The starting design is an 83-residue minibinder that meets its target, Ephrin-B1, with one helix and a four-stranded sheet.

Target sequence: MAGSCSNWKYYLWFLTVLCRSLLPVAKTLESVVWNSQNPKFQYGKGLVMYPEIGDKLDIICPKADMGRPYEFYKLYLVKKEQADQCSTVMDPNVLVNCNKPEKDIKFTIKFQEFSPNYMGLEFKKNVNYYITSTSNGTLEGLENREGGVCNTLSMKIVMKVGQGK

Starting binder sequence: SKLLRRQLVAQKIISKLYYYFTKEKGYKVDKIIAFLYEDGGITITIYYIDKNGDDMVYAAEYYFDDDDDNEAKLVFEKPRKRN

The two are predicted to dock like this:
């Protein structure tokens, strides 16, 4: 190919096309630590973010610390109404269970429209998605399906996919 | 560089998948969306029409080993109807 005069211009064109088709490197969004002290959860609003398709987000469970009690949470992907009412009674599936204070636990979201893993989350551009917990932070309140930190601390994530500013 | 080397491997995977879908399976490929991740992941989504005329999507995820930028391994894949 490179040794043929008749093919030289196609070889250069081929290299140019390959260079122009470089894959976008996915953006890693700032991680979200799911604890009651996280100032990113704004009262009345929660945490609003604008992921793009392809972005990656880590949601990090709180870990036991000296001088601070561990916080216990079950996190759910919920619909808008559930996030507004702080109710998870209709959702049997937990995204991540923050119940082991000695372990590093995180939940990683890749914002993809179609997941090759059947258990993977799927997201559409121009659609809003919501994550919250109705746990109250204590072990006794881990299984709460109403209220919890969703209500008392506005601990919810609002993901406005493809709607960035 | 490490990033450029991984880019070339990812493009090679995409080219092989494109050839397989269009030339070996006879599908019409509408578009391909792919991302390279800093953790060594590659996500590939191929939108195509199969021989029955059905709108299909193929999703795949590849990962590089920590010490090898010359090859990524297929970890997950799933074809399905788009709707």

The binder's helix lies against target S21, L22 and L23. Its first strand pairs with the target through backbone hydrogen bonds from L36 to P24 and A26, while binder Y37, D39 and E61 reach the target lysines K56 and K110. The remaining strands cover a target loop bearing F114, P116 and N117. All structures and binding outcomes here are computed predictions, with no affinity measurements behind them. Mutations always refer to the binder, and each trial is compared with the working design, the best one up to that point.

The first trial, F76K, leaves predicted binding about the same. On the fourth strand, the phenylalanine packs against target P116 and N117, whereas lysine keeps only P116. Its long aliphatic stem may be an adequate substitute against the proline ring. The starting design remains the working design.

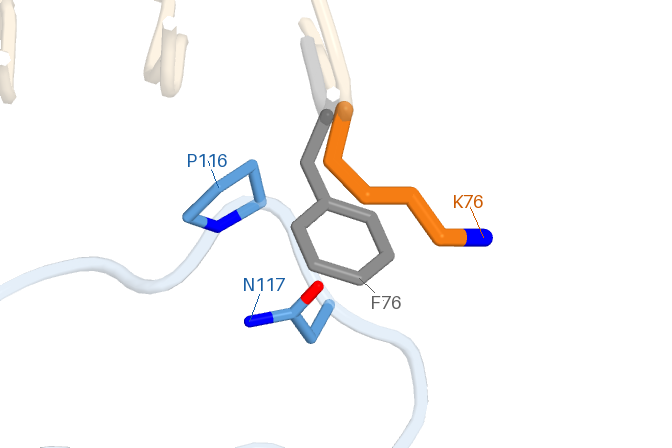
F76K beside target P116 and N117, with the old side chain in gray, the new one in orange and target residues in blue. Only one of the repeated predictions is pictured each time, with dashes for its possible hydrogen bonds; some don't hold up in repeat predictions, and the text doesn't count them.

Y37D is predicted to bind far worse. The first-strand tyrosine rests on target A26, K56 and K110 and hydrogen-bonds to the backbone of G54. Aspartate exchanges all of this for a salt bridge with K56, and binder E61 picks up a contact with P116. Charge pairing apparently cannot replace a ring that covers the lysine stems and carries a hydroxyl to the target backbone.

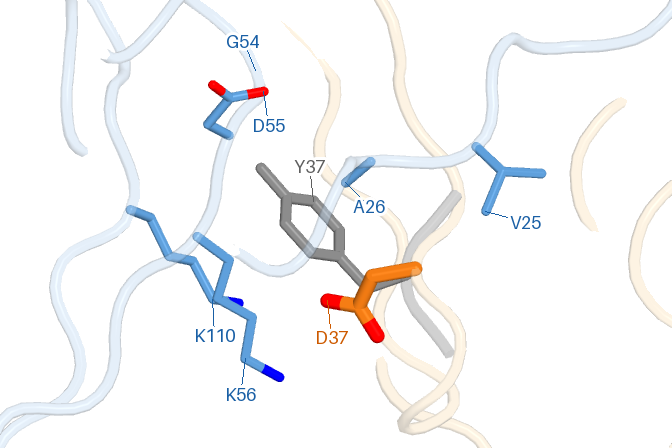
Y37D among target A26, G54, K56 and K110.

With Q11M/F35V, the modelled interaction gets weaker. In the helix, methionine gives up the glutamine's hydrogen bond to the backbone of target S21 and touches C19 instead. On the first strand, valine retains A26 but no longer reaches P24 or G54. Binder Q7 also loses target L22, and I14 and A34 lose L23. The whole patch seems to loosen, although either mutation could be responsible.

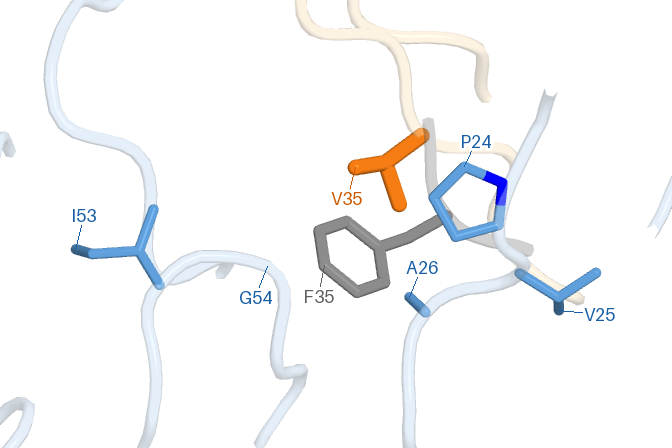
F35V near target P24, A26 and G54.

A34R/R80E makes little difference to predicted binding. Position 34, on the first strand, touches target L23 with either side chain. On the fourth strand, glutamate still packs against F114, but it replaces a salt bridge to target E122 with a like charge nearby. Binder K78 meanwhile bridges to E122 and hydrogen-bonds to the backbone of S115, which may offset the loss. Neither mutation is kept.

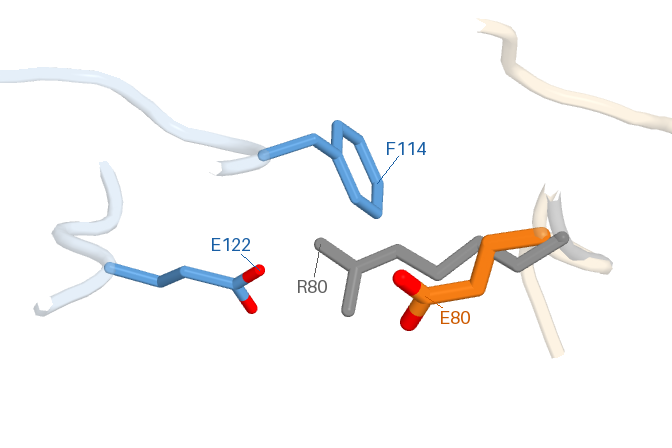
R80E with target F114 and E122, the old binder superposed on the new pose.

A10E/D39V is predicted to impair binding severely. The helical A10 originally sits against target L23, and the loop residue D39 pairs with K56. The variant cannot be placed on the target with confidence, so its contacts are unknown. Putting a charge against a leucine and removing a salt bridge are both plausible costs, but this trial cannot separate them.

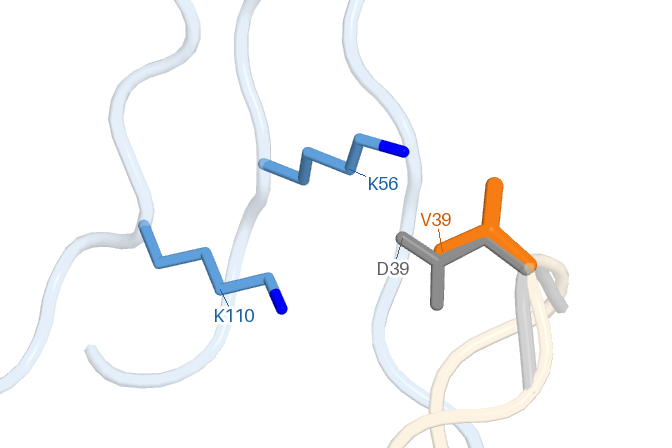
D39V near target K56 and K110, with the variant overlaid on the earlier design's pose.

After R82Y, the modelled interaction is essentially unchanged. The arginine, in the binder's C-terminal loop, only grazes target F114, and tyrosine packs against it. Aromatic rings generally suit each other, but an added contact from a potentially mobile tail may be worth little. The mutation is set aside.

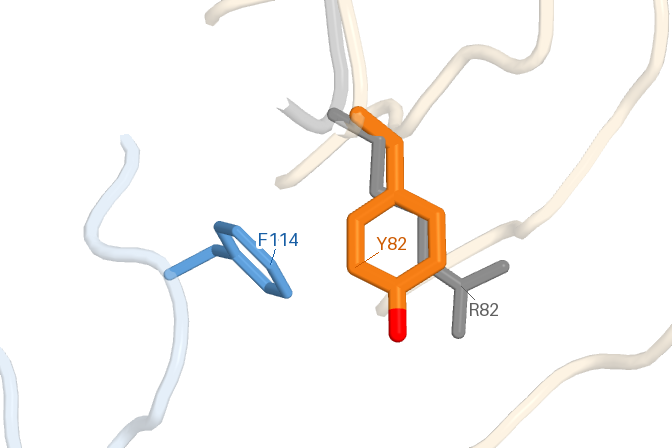
R82Y next to target F114.

F35M is predicted to bind about as well as the working design. Methionine keeps the phenylalanine's contacts with target P24, A26 and G54, suggesting that this nonpolar patch does not require an aromatic ring.

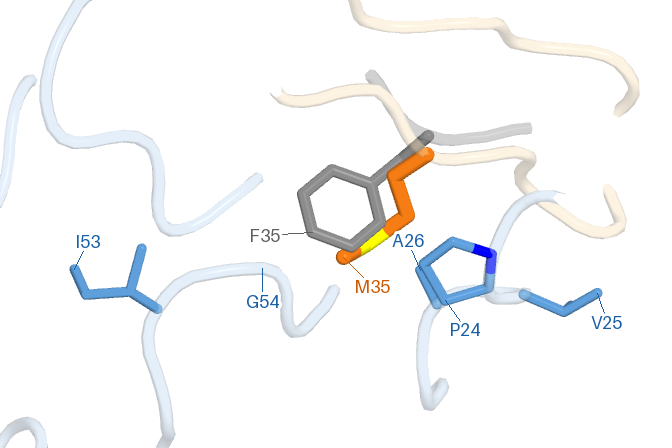
F35M against target P24, A26 and G54.

F35L is predicted to improve binding. Leucine touches the same three target residues, so the contacts alone do not explain the gain. It is more compact than phenylalanine, less flexible than methionine and longer than valine, and may therefore fit these small residues more comfortably. F35L enters the working design.

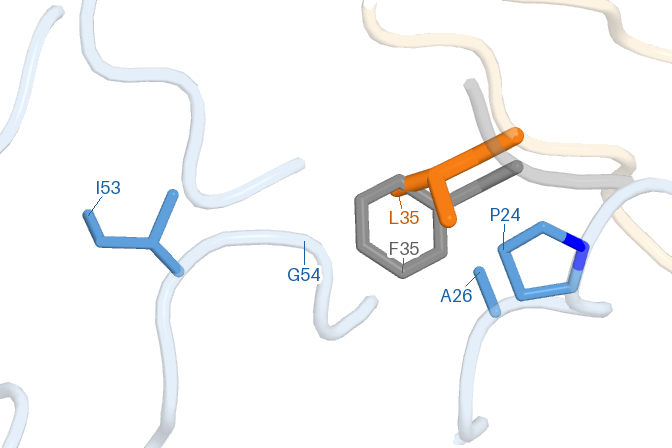
F35L with target P24, A26, I53 and G54.

L35H is predicted to destabilize the complex. Histidine again contacts target P24, A26 and G54. Elsewhere, binder Y47 gains a hydrogen bond to E113 and R80 loses one to the backbone of S115. A likely cost is the placement of a polar ring on a surface that the nonpolar leucine, methionine and phenylalanine all cover without penalty. Leucine stays.

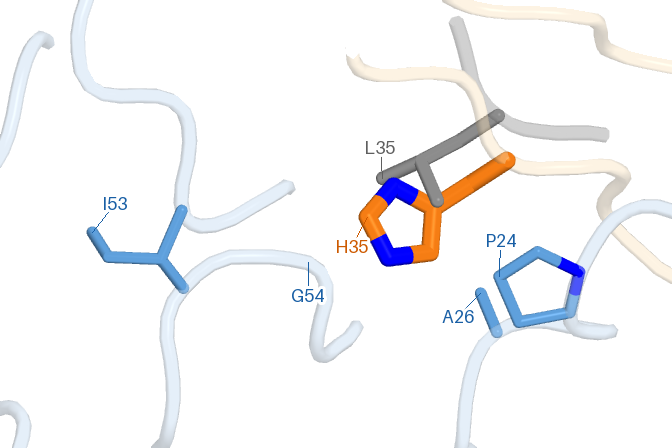
L35H facing target P24, A26 and G54.

D39E, which lengthens a loop side chain by one methylene, is predicted to bind worse. In the working design the aspartate bridges both target K56 and K110, but glutamate engages only K56. New contacts from binder E61 to Q112 and P116 do not make up the difference. Since the charge is unchanged, the position of the carboxylate between the lysines seems to matter.

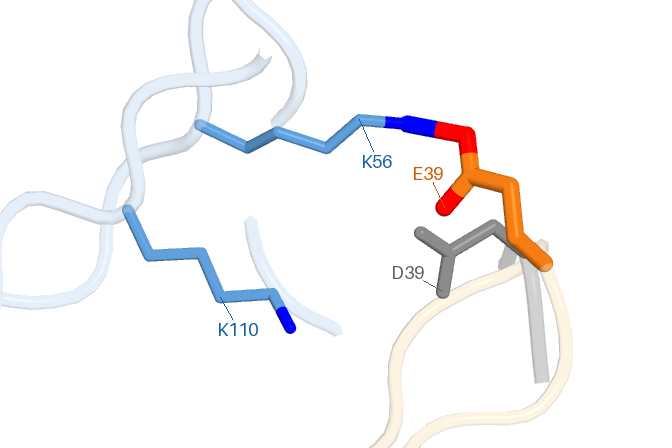
D39E beside target K56 and K110.

The modelled interaction gets stronger with F76Y. Tyrosine preserves the ring's packing against target P116 and N117 and adds a hydrogen bond to N117. Unlike the lysine tried earlier, it offers a polar group without giving up either contact, which plausibly accounts for the gain. The hydrogen bond does not persist in every later model, however. The working design now carries F35L/F76Y.

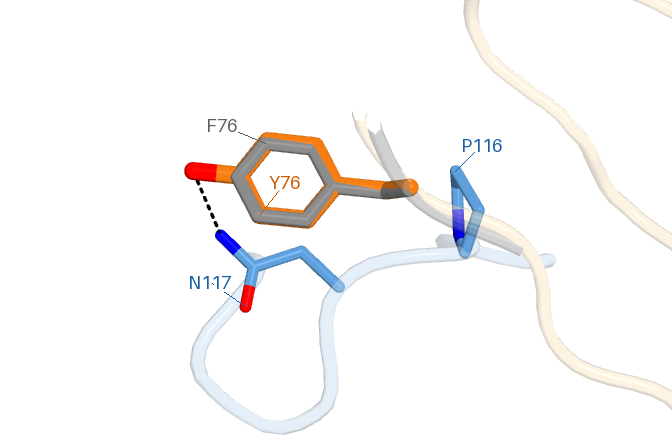
F76Y with target P116 and N117, the old binder superposed on the new pose.

A59G is predicted to impair binding. The alanine methyl on the third strand sits against target F114 and P116, and glycine hardly reaches either. Binder E61 and K78 gain contacts with this loop, but L35 loses A26, Y37 loses its hydrogen bond to G54, and D39 loses K110. Removing the methyl may leave a gap and shift the sheet, and glycine is also a poor strand former.

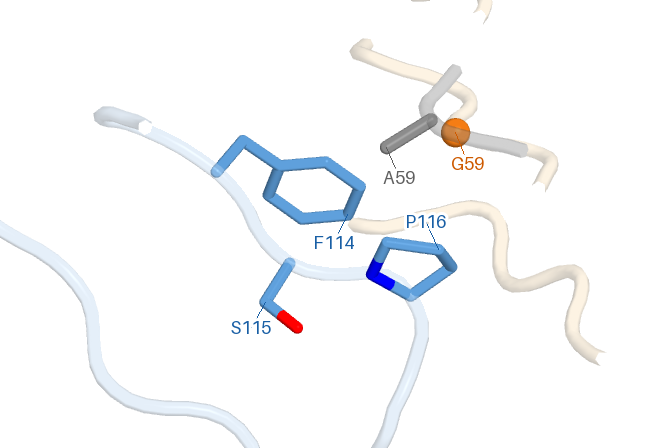
A59G beside target F114, S115 and P116.

K23V has no appreciable effect on predicted binding. Neither lysine nor valine at this helix position makes a lasting contact with the target, so the interface has little opportunity to distinguish them. The lysine is retained.

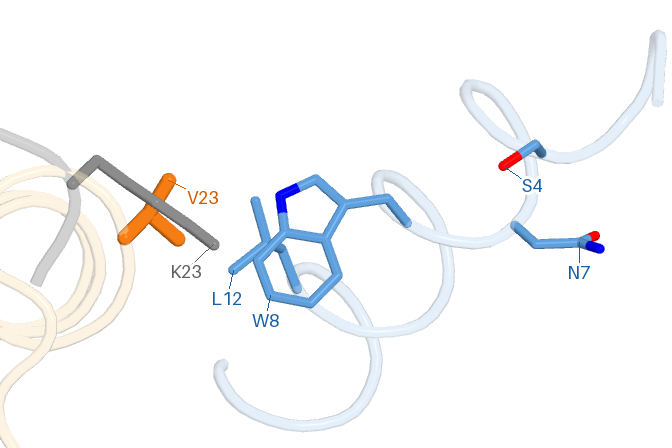
K23V shown with target S4, N7, W8 and L12.

With A59L, the modelled interaction becomes much weaker. Leucine keeps target F114 but loses P116. Binder Y76 gains a hydrogen bond to the P116 backbone while losing its packing on N117, K78 comes away from P116, and D39 loses its bridge to K110. The larger side chain probably props the sheet away from the loop. Taken with the glycine result, this suggests a space that closely matches a methyl group.

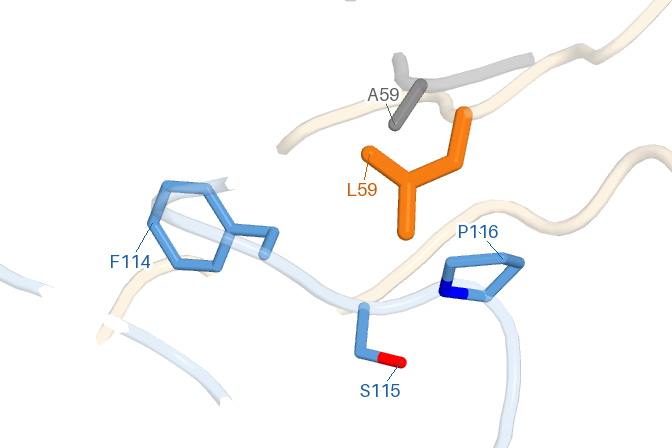
A59L against target F114, S115 and P116.

L3R leaves the predicted stability of the complex much as it was. Near the start of the helix, both side chains merely brush target V25. The position appears too peripheral for the added charge to matter, and the mutation is not adopted.

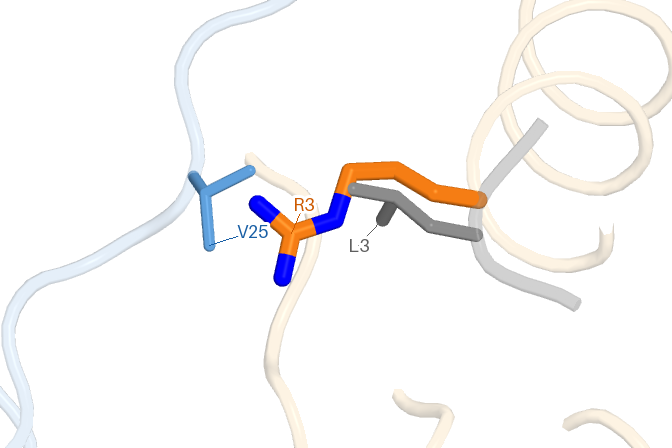
L3R near target V25.

E61I/K78R is predicted to bind better. On the third strand, isoleucine trades the glutamate's salt bridge with target K110 for packing against K110 and P116. On the fourth, arginine keeps the lysine's contacts with P116 and Y118 and adds a salt bridge to E122. Isoleucine suits both a strand and a nonpolar surface, and K110 still has binder D39 as a charge partner, while arginine's longer reach may help it meet E122. The gain cannot be assigned to either mutation alone, and both join the working design.

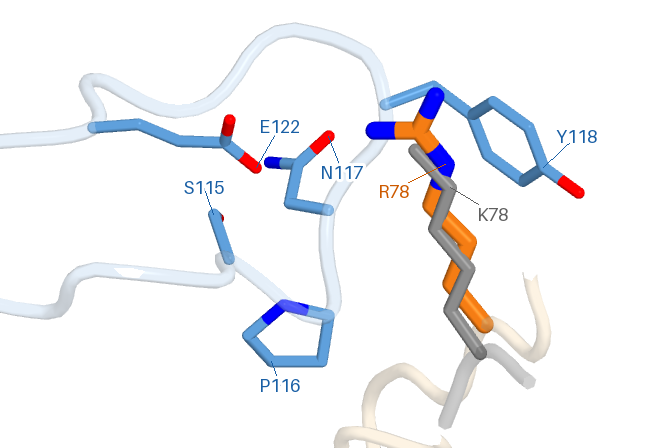
K78R with target P116, Y118 and E122.

Y37E/Y76N is predicted to destabilize the complex greatly. Glutamate at 37 forms salt bridges with target K56 and K110 and packs on K56, but loses the tyrosine's contact with A26 and its hydrogen bond to G54. Asparagine at 76 touches P116 and hydrogen-bonds to N117, though it no longer packs on that residue. Binder L35 also loses A26, and D39 loses its packing on K56 and its bridge to K110, perhaps through competition with the new acid. Both mutations may contribute, but the result agrees with Y37D in suggesting that an acid is a poor replacement for this ring.

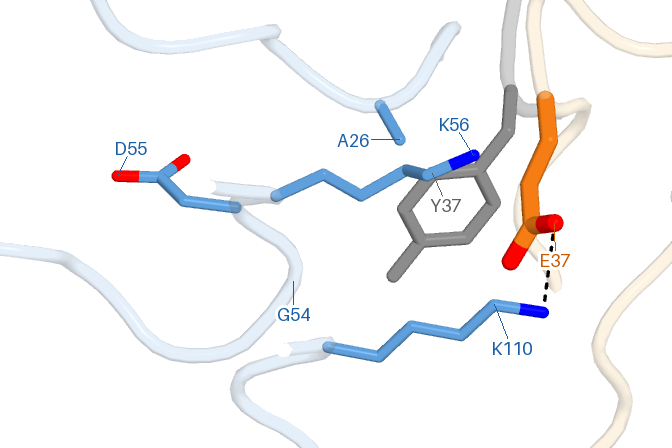
Y37E among target A26, G54, K56 and K110.

R78V is predicted to bind much worse. Valine still touches target P116 but falls short of Y118 and cannot form the salt bridge to E122. Farther away, binder L36 loses its packing on L23 and D39 its packing on K56. This single mutation points to a need for length, positive charge or both at position 78, although it does not show how much of the earlier gain came from replacing lysine with arginine.

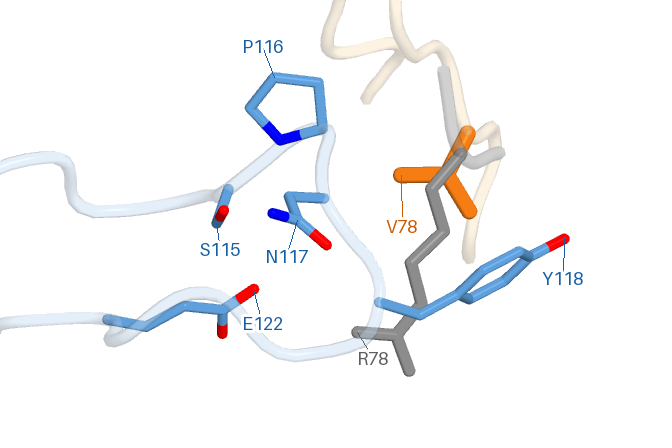
R78V beside target P116, Y118 and E122.

The best design overall carries F35L/E61I/F76Y/K78R. It is predicted to bind far better than the starting design, and its interface is modelled with confidence.

Final binder sequence: SKLLRRQLVAQKIISKLYYYFTKEKGYKVDKIIALLYEDGGITITIYYIDKNGDDMVYAAIYYFDDDDDNEAKLVYERPRKRN

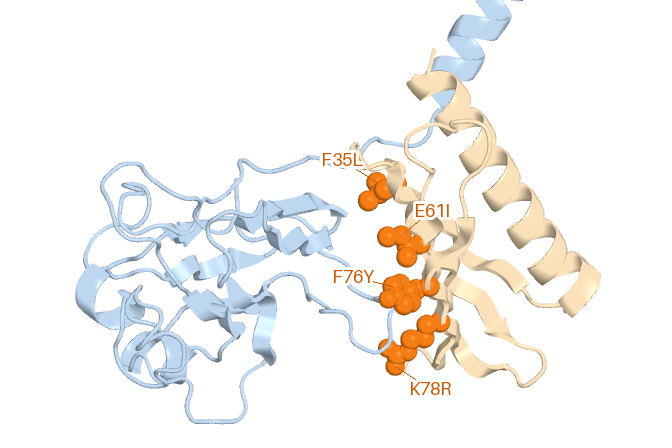
The final complex, with the target in pale blue, the binder in pale orange and the side chains that differ from the start as orange spheres.

For Ephrin-B1, the predictions favor a binder that pairs its first strand with the target backbone at P24 and A26 and supports that pairing with well-fitted side chains. Binder position 35 does best with leucine and tolerates phenylalanine or methionine, while histidine is disfavored. Position 37 calls for tyrosine, which spans target A26, K56 and K110 and bonds to G54. An acid belongs instead at 39, where aspartate serves both lysines and glutamate serves only one. The helix contacts around target S21 and L23 seem worth preserving, though the evidence comes only from paired mutations.

Over the target's F114 and P116 loop, the predictions favor alanine at binder position 59, tyrosine at 76, and the combination of isoleucine at 61 with arginine at 78, which reaches Y118 and E122. The mutations tried at the peripheral positions 3, 23 and 82 offer no predicted benefit. The main things to avoid are shrinking or enlarging residue 59, putting a short nonpolar side chain at 78, and sacrificing the ring at 37 for a salt bridge.